# Designing a minibinder against a DUF6911 family protein

The target is a DUF6911 family protein from Burkholderiaceae, or possibly one domain of it: MNMILGGYVLNAEASRTQLHPVVNPDELKLKEYVEIFSSAEGVLAMKVDPEPDFGCVNLTMYSESGCYLLMMSDVIEDGSTNVRTLVDKDKEGGFVTFFGEPFPRRATTTNLNLIFNVFNEFLRGGAVSIDVMP

The starting binder is an 88-residue miniprotein: GRRRRRIVRRFKITLAGDTADARVEYEDDVLRFFVESNGRRYEATREVSESDLADDNDWARYAAAVAFQFSDGQLPDPVFFQDFDLSN

The predicted pose of the binder on its target:
């Protein structure tokens, strides 16, 4: 089982610059990739390779306008995909738009250190604490 | 032709403490969403090119957004239907 870190940065003309894929990144490489999104918009993703028949398959961050949406996907034995997001307990209500779709502000964060910690937990154990992504 | 490949995916979405079941169909540049949450059923559509659905995460993002719109009631007017079958 390998963990593949990748994604893309959006350019001013909405074209994508692909991040070079990293197999089983160490903590420093993960931090480097996360930090790209302190000033860039796009997507950072970590995927399980090969994809398991069931269980956790990916963790994806969407970055737009200084806000981050984090989604984790699991394949359930009935063939459906279970999807969870961050929950920020200290939230105002309202909406934040990511790539043209609205999401609750409570499911987003501006805390890039939190993003790194969740990706690092996923990298180490292939899952994320239900306290952070309930 | 016009007939053909209808792709179907199913999601269980938990977003800020709310849960929903969603069936999502893609055909002819249209995503169709059939969402059930708290005994209520909703339908929505999005026009989406195949290039914007190259990754499974893109499907999940759309499904989660639609499910949230129905749970909050504050978003643009979704289409509501009382009868549909999530198993199809």
């Amino acid at each position: 089982m390998n963990m593949i870190l990748g994604g893309y940065v959006l350019n001013a003309e909405a074209s994508r610059t692909q991040l070079h894929p990293v197999v089983n990144p160490d903590e420093l490489k993960l931090k480097e990739y996360v930090e790209i999104f302190s000033s860039a918009e796009g997507v950072l993703a970590m995927k399980v390779d090969p994809e398991p028949d069931f269980g956790c398959v990916n963790l994806t961050m969407y970055s737009e306008s200084g806000c981050y949406l984090l989604m984790m996907s699991d394949v359930i034995e009935d063939g459906s995909t279970n999807v969870r997001t961050l929950v920020d307990k200290d939230k105002e209500g309202g909406f934040v738009t990511f790539f043209g779709e609205p999401f609750p502000r409570r499911a987003t964060t501006t805390n890039l250190n939190l993003i790194f910690n969740v990706f690092n937990e996923f990298l180490r154990g292939g899952a994320v604490s239900i306290d952070v992504m309930p | 032709g016009r007939r053909r490949r209808r792709i179907v995916r199913r999601f269980k979405i938990t977003l800020a403490g709310d849960t929903a079941d969603a069936r999502v169909e893609y055909e002819d540049d249209v995503l169709r969403f059939f969402v059930e949450s708290n005994g209520r059923r909703y339908e929505a559509t999005r026009e989406v090119s195949e290039s914007d659905l190259a990754d499974d995460n893109d499907w999940a993002r759309y499904a989660a957004a639609v499910a949230f719109q129905f749970s909050d009631g504050q978003l643009p007017d979704p289409v509501f239907f009382q009868d549909f079958d999530l198993s199809n």

The site has two neighboring parts. Target residues Ser80 to Thr85 present a strand edge, which pairs with the binder's first strand through backbone hydrogen bonds. Beside it, the binder's helix covers a largely hydrophobic surface that includes target Tyr62, Phe95, Phe99, Phe103 and Pro104, along with the acidic Glu101.

All structures and binding effects described here come from computation, not from experiment. Each candidate is made from the best design so far, called the parent, and is compared with it. Mutations are carried forward only when a candidate becomes the new parent.

## The helix face and the salt bridge to target Glu101

The first candidate carries R46L, in the binder's fourth strand, and is a far poorer predicted binder. In the parent, Arg46 forms a salt bridge with target Glu101. Leucine is shorter and uncharged, so it cannot replace that pairing, and the model no longer places the binder with confidence.

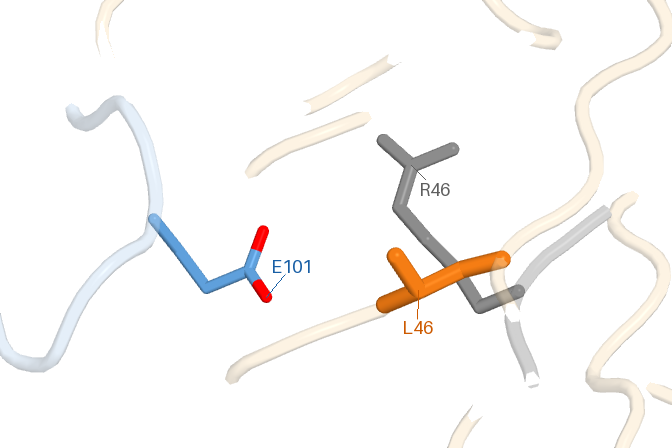
R46L is shown near target Glu101, with the old side chain in gray, the new one in orange and the target in blue. Dashes in these pictures mark polar contacts in a single prediction; the text follows the consensus of the predictions, so the two can differ.

D58L, near the start of the helix, ranks about level with the parent. Asp58 only grazes target Tyr62, and leucine finds no lasting partner. Elsewhere, some packing is gained against target Val83 and Thr85, while binder Asp55 loses its salt bridge to target Lys47. A hydrophobic side chain here seems to have little to cover.

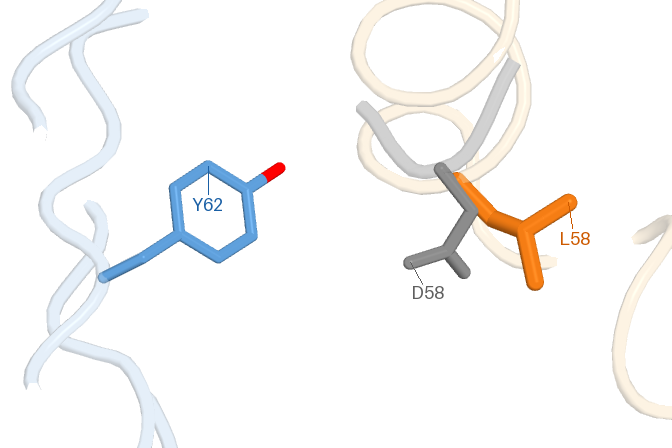
D58L is shown beside target Tyr62.

With R46S, the design is much less likely to bind, by the model. Serine is polar, but it has neither the charge nor the reach that arginine offers target Glu101, and no reliable complex emerges. Since leucine and serine fare alike, the missing salt bridge is the likely common cause.

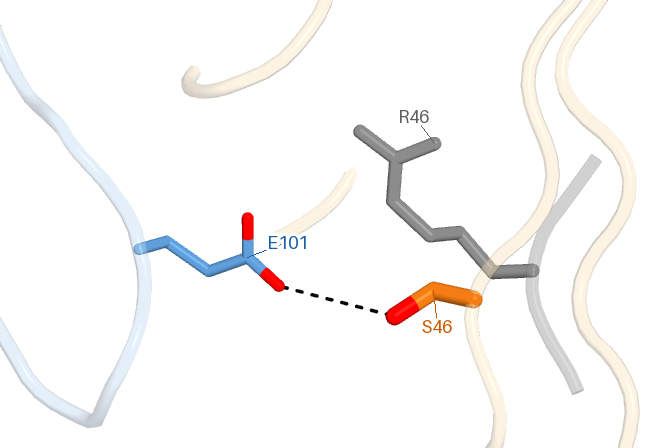
R46S is shown with target Glu101.

The helix mutation R61I ranks far lower. Arg61 lies against target Tyr62, Phe99 and Phe103, a reminder that arginine's long side chain can serve for packing. With isoleucine, the binding arrangement becomes uncertain. Isoleucine branches at the beta carbon, next to the backbone, which may suit both the helix and this aromatic patch poorly.

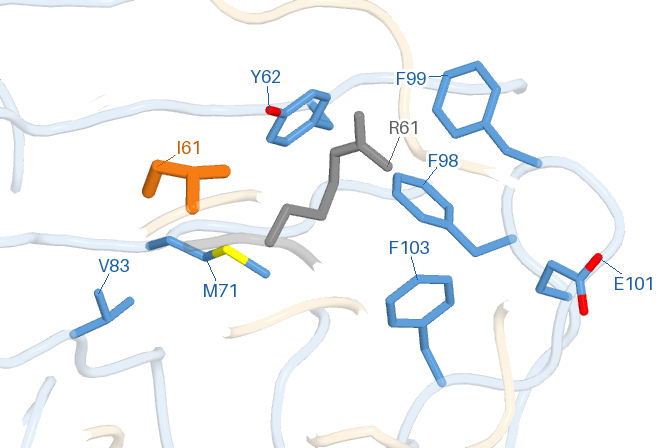
R61I is shown among target residues including Tyr62, Phe99 and Phe103.

Farther along the helix, F68N leaves predicted binding about the same. Phe68 contacts target Phe95, Phe103 and Pro104, and the smaller, polar asparagine still reaches Phe95 and Pro104. The aromatic ring thus appears dispensable in this parent, though Phe68 stays in place.

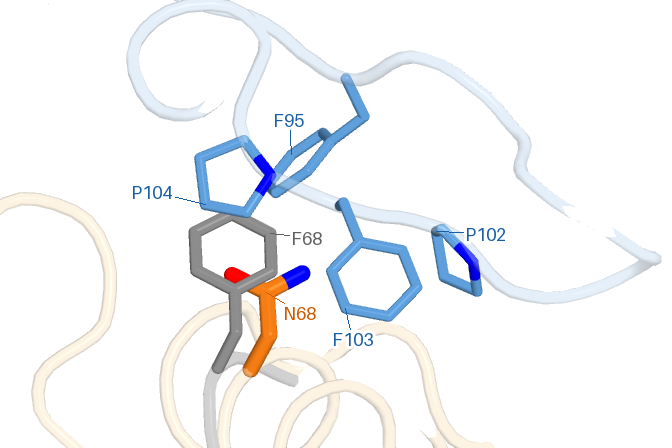
F68N is shown with target Phe95, Pro102, Phe103 and Pro104.

## The paired strand edge

The candidate with F11E, in the first strand, is expected to be a much weaker binder. Phe11 rests against target Thr81 and Val83, whereas the glutamate variant has no dependable placement. Burying a carboxylate against these uncharged residues would cost it its water without supplying a countercharge, which may explain the loss.

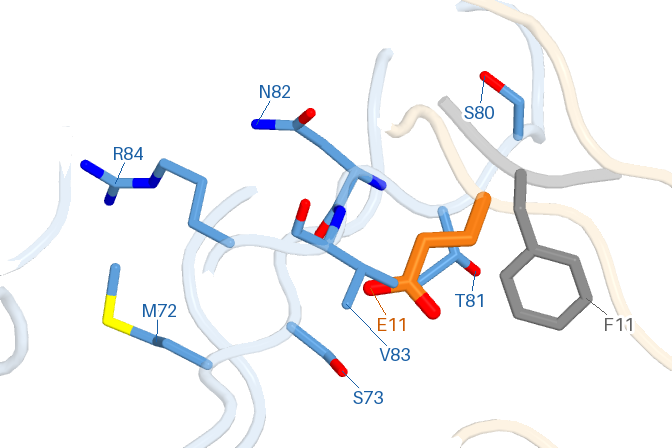
F11E is laid onto the parent's pose, near target Thr81, Asn82 and Val83.

Next door, K12W gives a poorer predicted binder. Tryptophan keeps the backbone hydrogen bonds of Lys12 to target Thr81 and Val83, and adds a hydrogen bond to Ser80 and packing against Asn82. Other contacts appear too, but binder Arg10 leaves target Ser80, and binder Asp55 loses target Lys47. These exchanges do not clearly explain the decline.

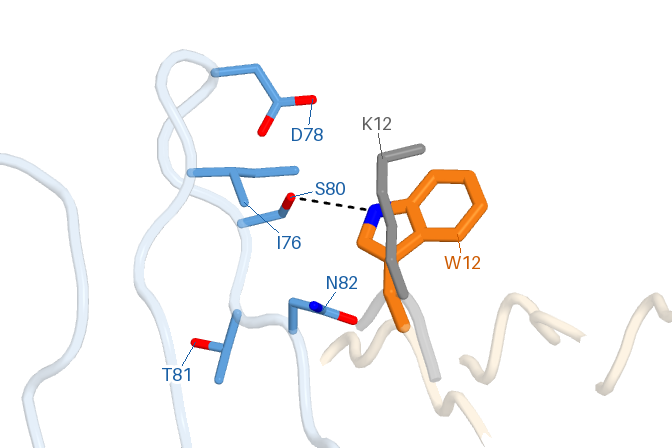
K12W is shown with target Ile76, Asp78, Ser80, Thr81 and Asn82.

R10Y and F11D, made together, rank far below the parent. Arg10 normally touches target Ser80 and pairs with the backbone of Thr81, while Phe11 covers Thr81 and Val83. The model cannot settle on a complex for the double mutant. The result resembles that of F11E, but the effect of the aspartate cannot be separated from that of the tyrosine.

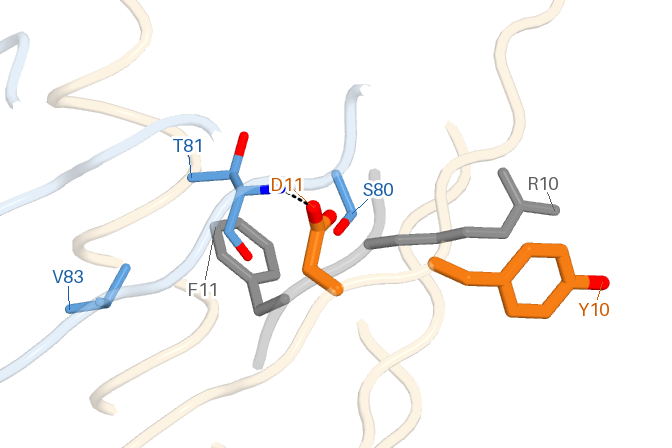
R10Y and F11D are shown with target Ser80, Thr81 and Val83.

## The start of the helix and the end of the first strand

N57S, early in the helix, yields a better predicted binder and becomes the parent. Asn57 hydrogen-bonds to target Asn58 and Thr60. Serine gives up those bonds, keeps the backbone hydrogen bond to target Tyr62 and now also packs against that residue. Binder Lys12, Ile13 and Arg46 gain packing on target Asn82, Val83 and Glu101, respectively, although the salt bridge to target Lys47 is lost. The smaller side chain may let the whole binder seat more closely.

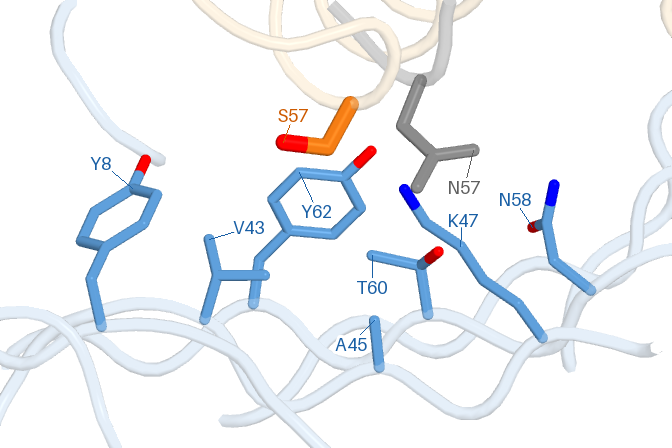
N57S is shown among target residues including Lys47, Asn58, Thr60 and Tyr62.

On this parent, L15F is about equally likely to bind, by the model. Leu15, at the end of the first strand, contacts target Pro104, and phenylalanine extends to Val87, Arg106 and Ala107 as well. There appears to be room for the ring, but its wider footprint brings no clear benefit, and leucine remains.

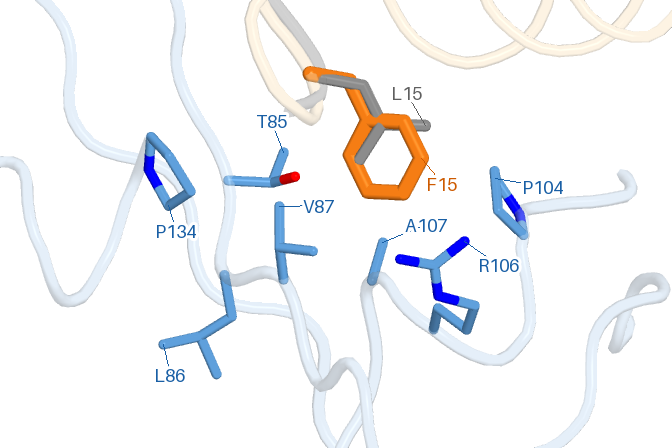
L15F is shown near target Val87, Pro104, Arg106 and Ala107.

In the following loop, A16G makes little difference to the ranking. The methyl group of Ala16 leans on target Val87, which glycine scarcely reaches. That small hydrophobic contact apparently contributes little.

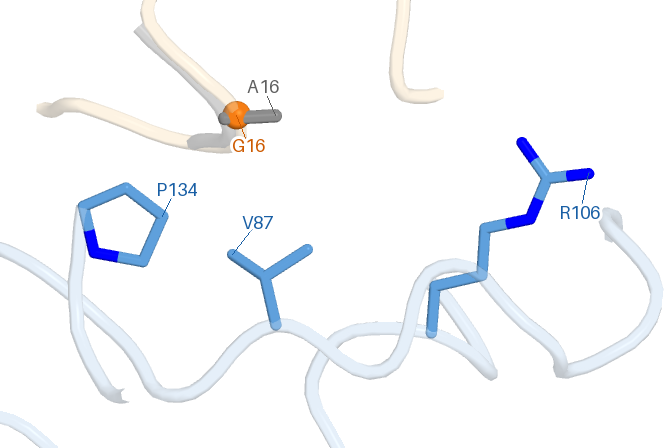
A16G is shown with target Val87, Arg106 and Pro134.

## The helix over target Phe103

A64D is expected to make a far weaker binder. Ala64 sits against target Met71, and with aspartate there the model finds no convincing way to dock the binder. A charge is probably costly in this nonpolar setting, and aspartate also favors a helix less than alanine does.

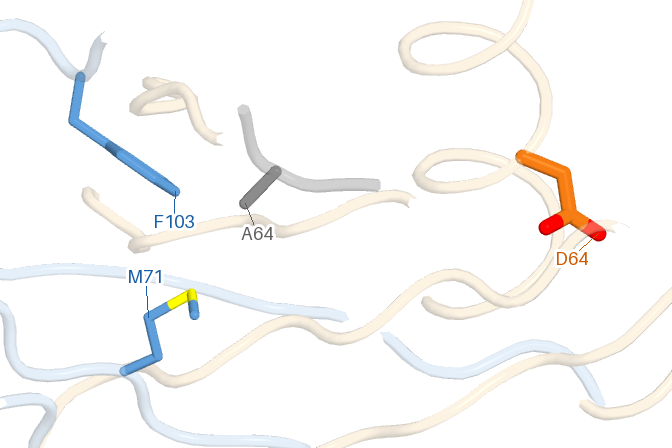
A64D is laid onto the parent's pose, with target Met71 and Phe103.

The F68I candidate ranks lower. In the current parent, Phe68 contacts target Thr85, Phe103 and Pro104, and isoleucine retains only Pro104. Because asparagine is tolerated here in the starting design, loss of the ring is unlikely to be the whole reason. The beta-branched shape may again fit the helix badly.

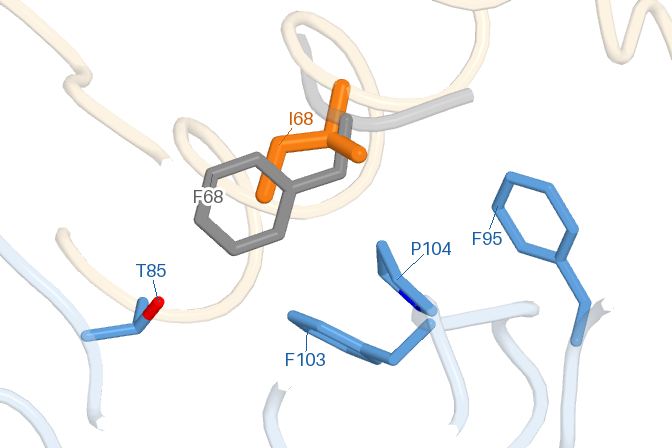
F68I is shown with target Thr85, Phe95, Phe103 and Pro104.

R61L is neither a better nor a poorer predicted binder, so Arg61 is kept. Leucine preserves the packing against target Tyr62, Phe99 and Phe103, and it removes a positive charge from the vicinity of target Arg16. Leucine and isoleucine are isomers, so the contrast with R61I, although on a different parent, suggests that shape matters more here than charge.

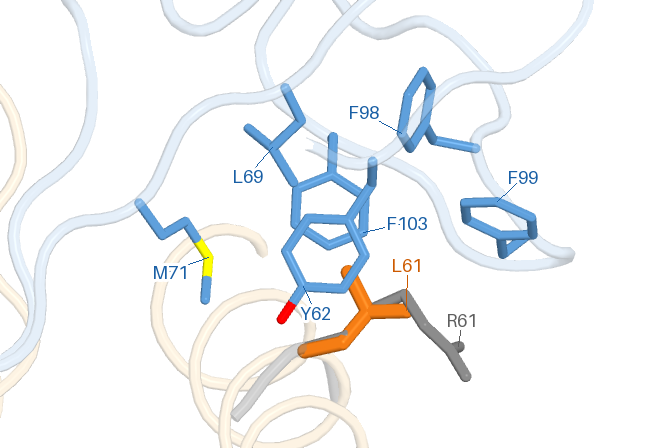
R61L is shown among target residues including Tyr62, Leu69, Phe99 and Phe103.

By the model, A65L makes binding much less likely. Ala65 fits against target Glu101 and Phe103, and the leucine variant yields no trustworthy complex. Leucine is comfortable in helices, so the more plausible problem is bulk at a point of close approach.

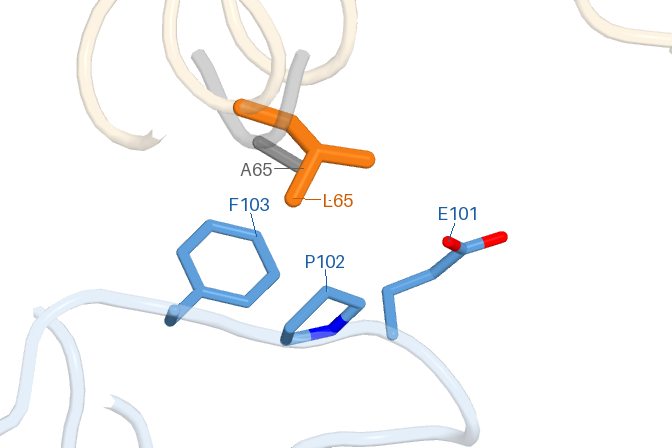
A65L is shown with target Glu101, Pro102 and Phe103.

## Around target Thr85 and Arg106

The loop mutation A16D is expected to give a stronger binder, and it joins N57S in the parent. Aspartate keeps alanine's contact with target Val87, adds salt bridges to target Lys89 and Arg106, and makes a backbone hydrogen bond with target Pro134. Unlike the acids tried at positions 11 and 64, this one finds positive partners, which probably accounts for the gain.

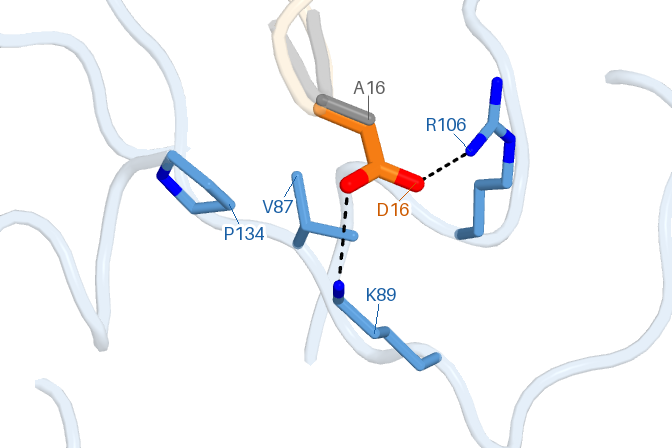
A16D is shown with target Val87, Lys89, Arg106 and Pro134.

L15I produces a poorer predicted binder. Leu15 now lies against target Pro104 and Arg106, whereas isoleucine merely brushes Pro134. Binder Asp16 and Asp72 lose their salt bridges to Arg106, and binder Gly17 loses its backbone bond to Pro134. Leucine and phenylalanine both branch farther from the backbone than isoleucine, and their reach may help hold this region together.

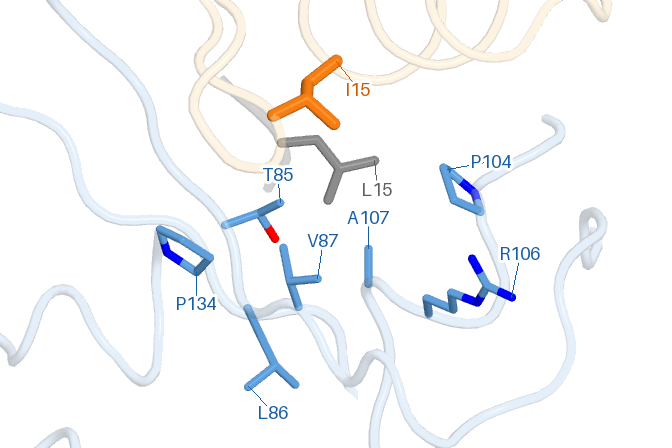
L15I is shown near target Pro104, Arg106 and Pro134.

The next candidate combines T14N in the first strand with A64L in the helix, and it ranks higher. Both mutations pass into the parent. Thr14 pairs with the backbone of target Val83; Asn14 extends that pairing to Thr85, adds hydrogen bonds to Asn82 and the Val83 backbone, and packs against Arg84. Ala64 has only marginal contact with target Met71 and Phe103, while Leu64 reaches Thr85, Phe103 and Pro104.

Nearby, target Arg106 exchanges binder Asp16 for Asp18 as a salt-bridge partner. Longer strand pairing and fuller packing are both plausible benefits, but neither mutation is tested alone, so neither can take the credit.

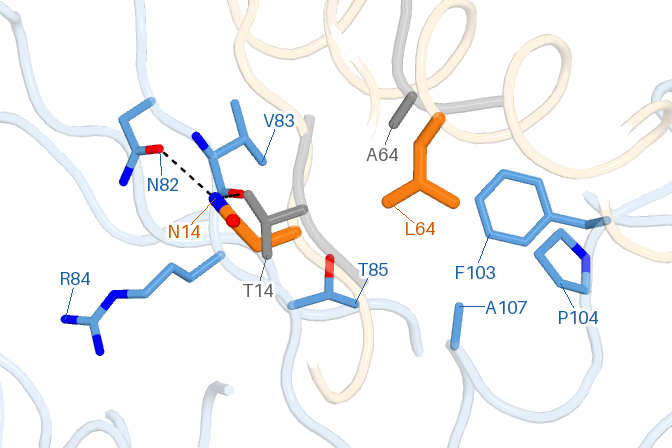
T14N and A64L are shown near target Asn82, Val83, Arg84, Thr85, Phe103 and Pro104.

With D18N, in the second strand, the design is a far poorer predicted binder. Asparagine is nearly the size of aspartate but is neutral, and the salt bridge to target Arg106 gives way to no stable contact. Binder Asn14 and Leu15 also lose their hold on target Thr85. The charge therefore seems to help secure the neighboring strand pairing.

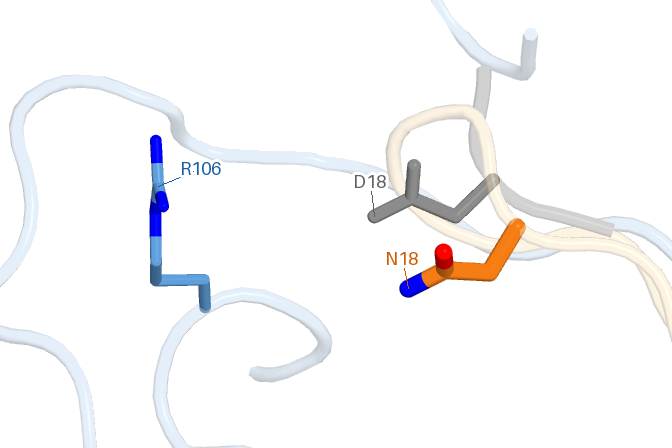
D18N is shown with target Arg106.

## The interface as a whole

The best design carries T14N, A16D, N57S and A64L: GRRRRRIVRRFKINLDGDTADARVEYEDDVLRFFVESNGRRYEATREVSESDLADDSDWARYALAVAFQFSDGQLPDPVFFQDFDLSN

It ranks far higher than the starting design, and its interface is predicted with confidence.

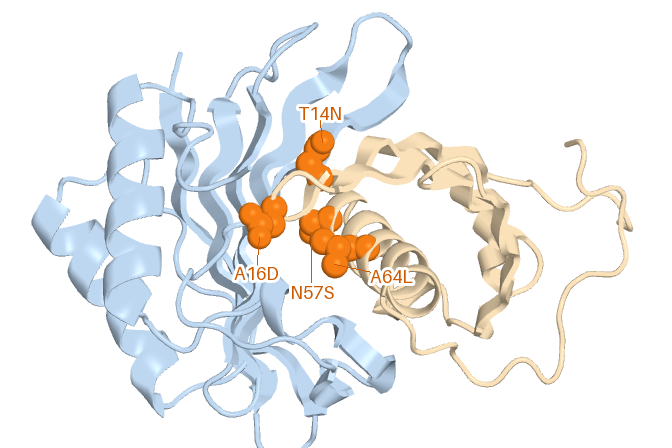
The whole complex is shown with the target in pale blue, the binder in pale orange and the side chains that differ from the start as orange spheres.

The predictions favor a binder strand, residues 10 to 14, paired with the target backbone from Thr81 to Thr85. Along it, they favor hydrophobic Phe11 over an acid, and Lys12 over tryptophan. Position 15 needs to reach target Pro104, as leucine and phenylalanine do and isoleucine does not.

On the helix, the model prefers a small serine at 57, arginine or leucine against the aromatic patch at 61, and alanine at the apparently tight position 65. Leucine at 64 is favored in combination with Asn14. Position 68 accepts phenylalanine or asparagine. The choices to avoid are isoleucine at 61 or 68, aspartate at 64 and a bulky leucine at 65.

Around this core, the predictions favor charges that meet an opposite charge: binder Arg46 against target Glu101, and acids at binder positions 16 and 18 near target Arg106. Removing the charge at 46 or 18 carries a large predicted cost, as does placing an acid against the target's nonpolar surface.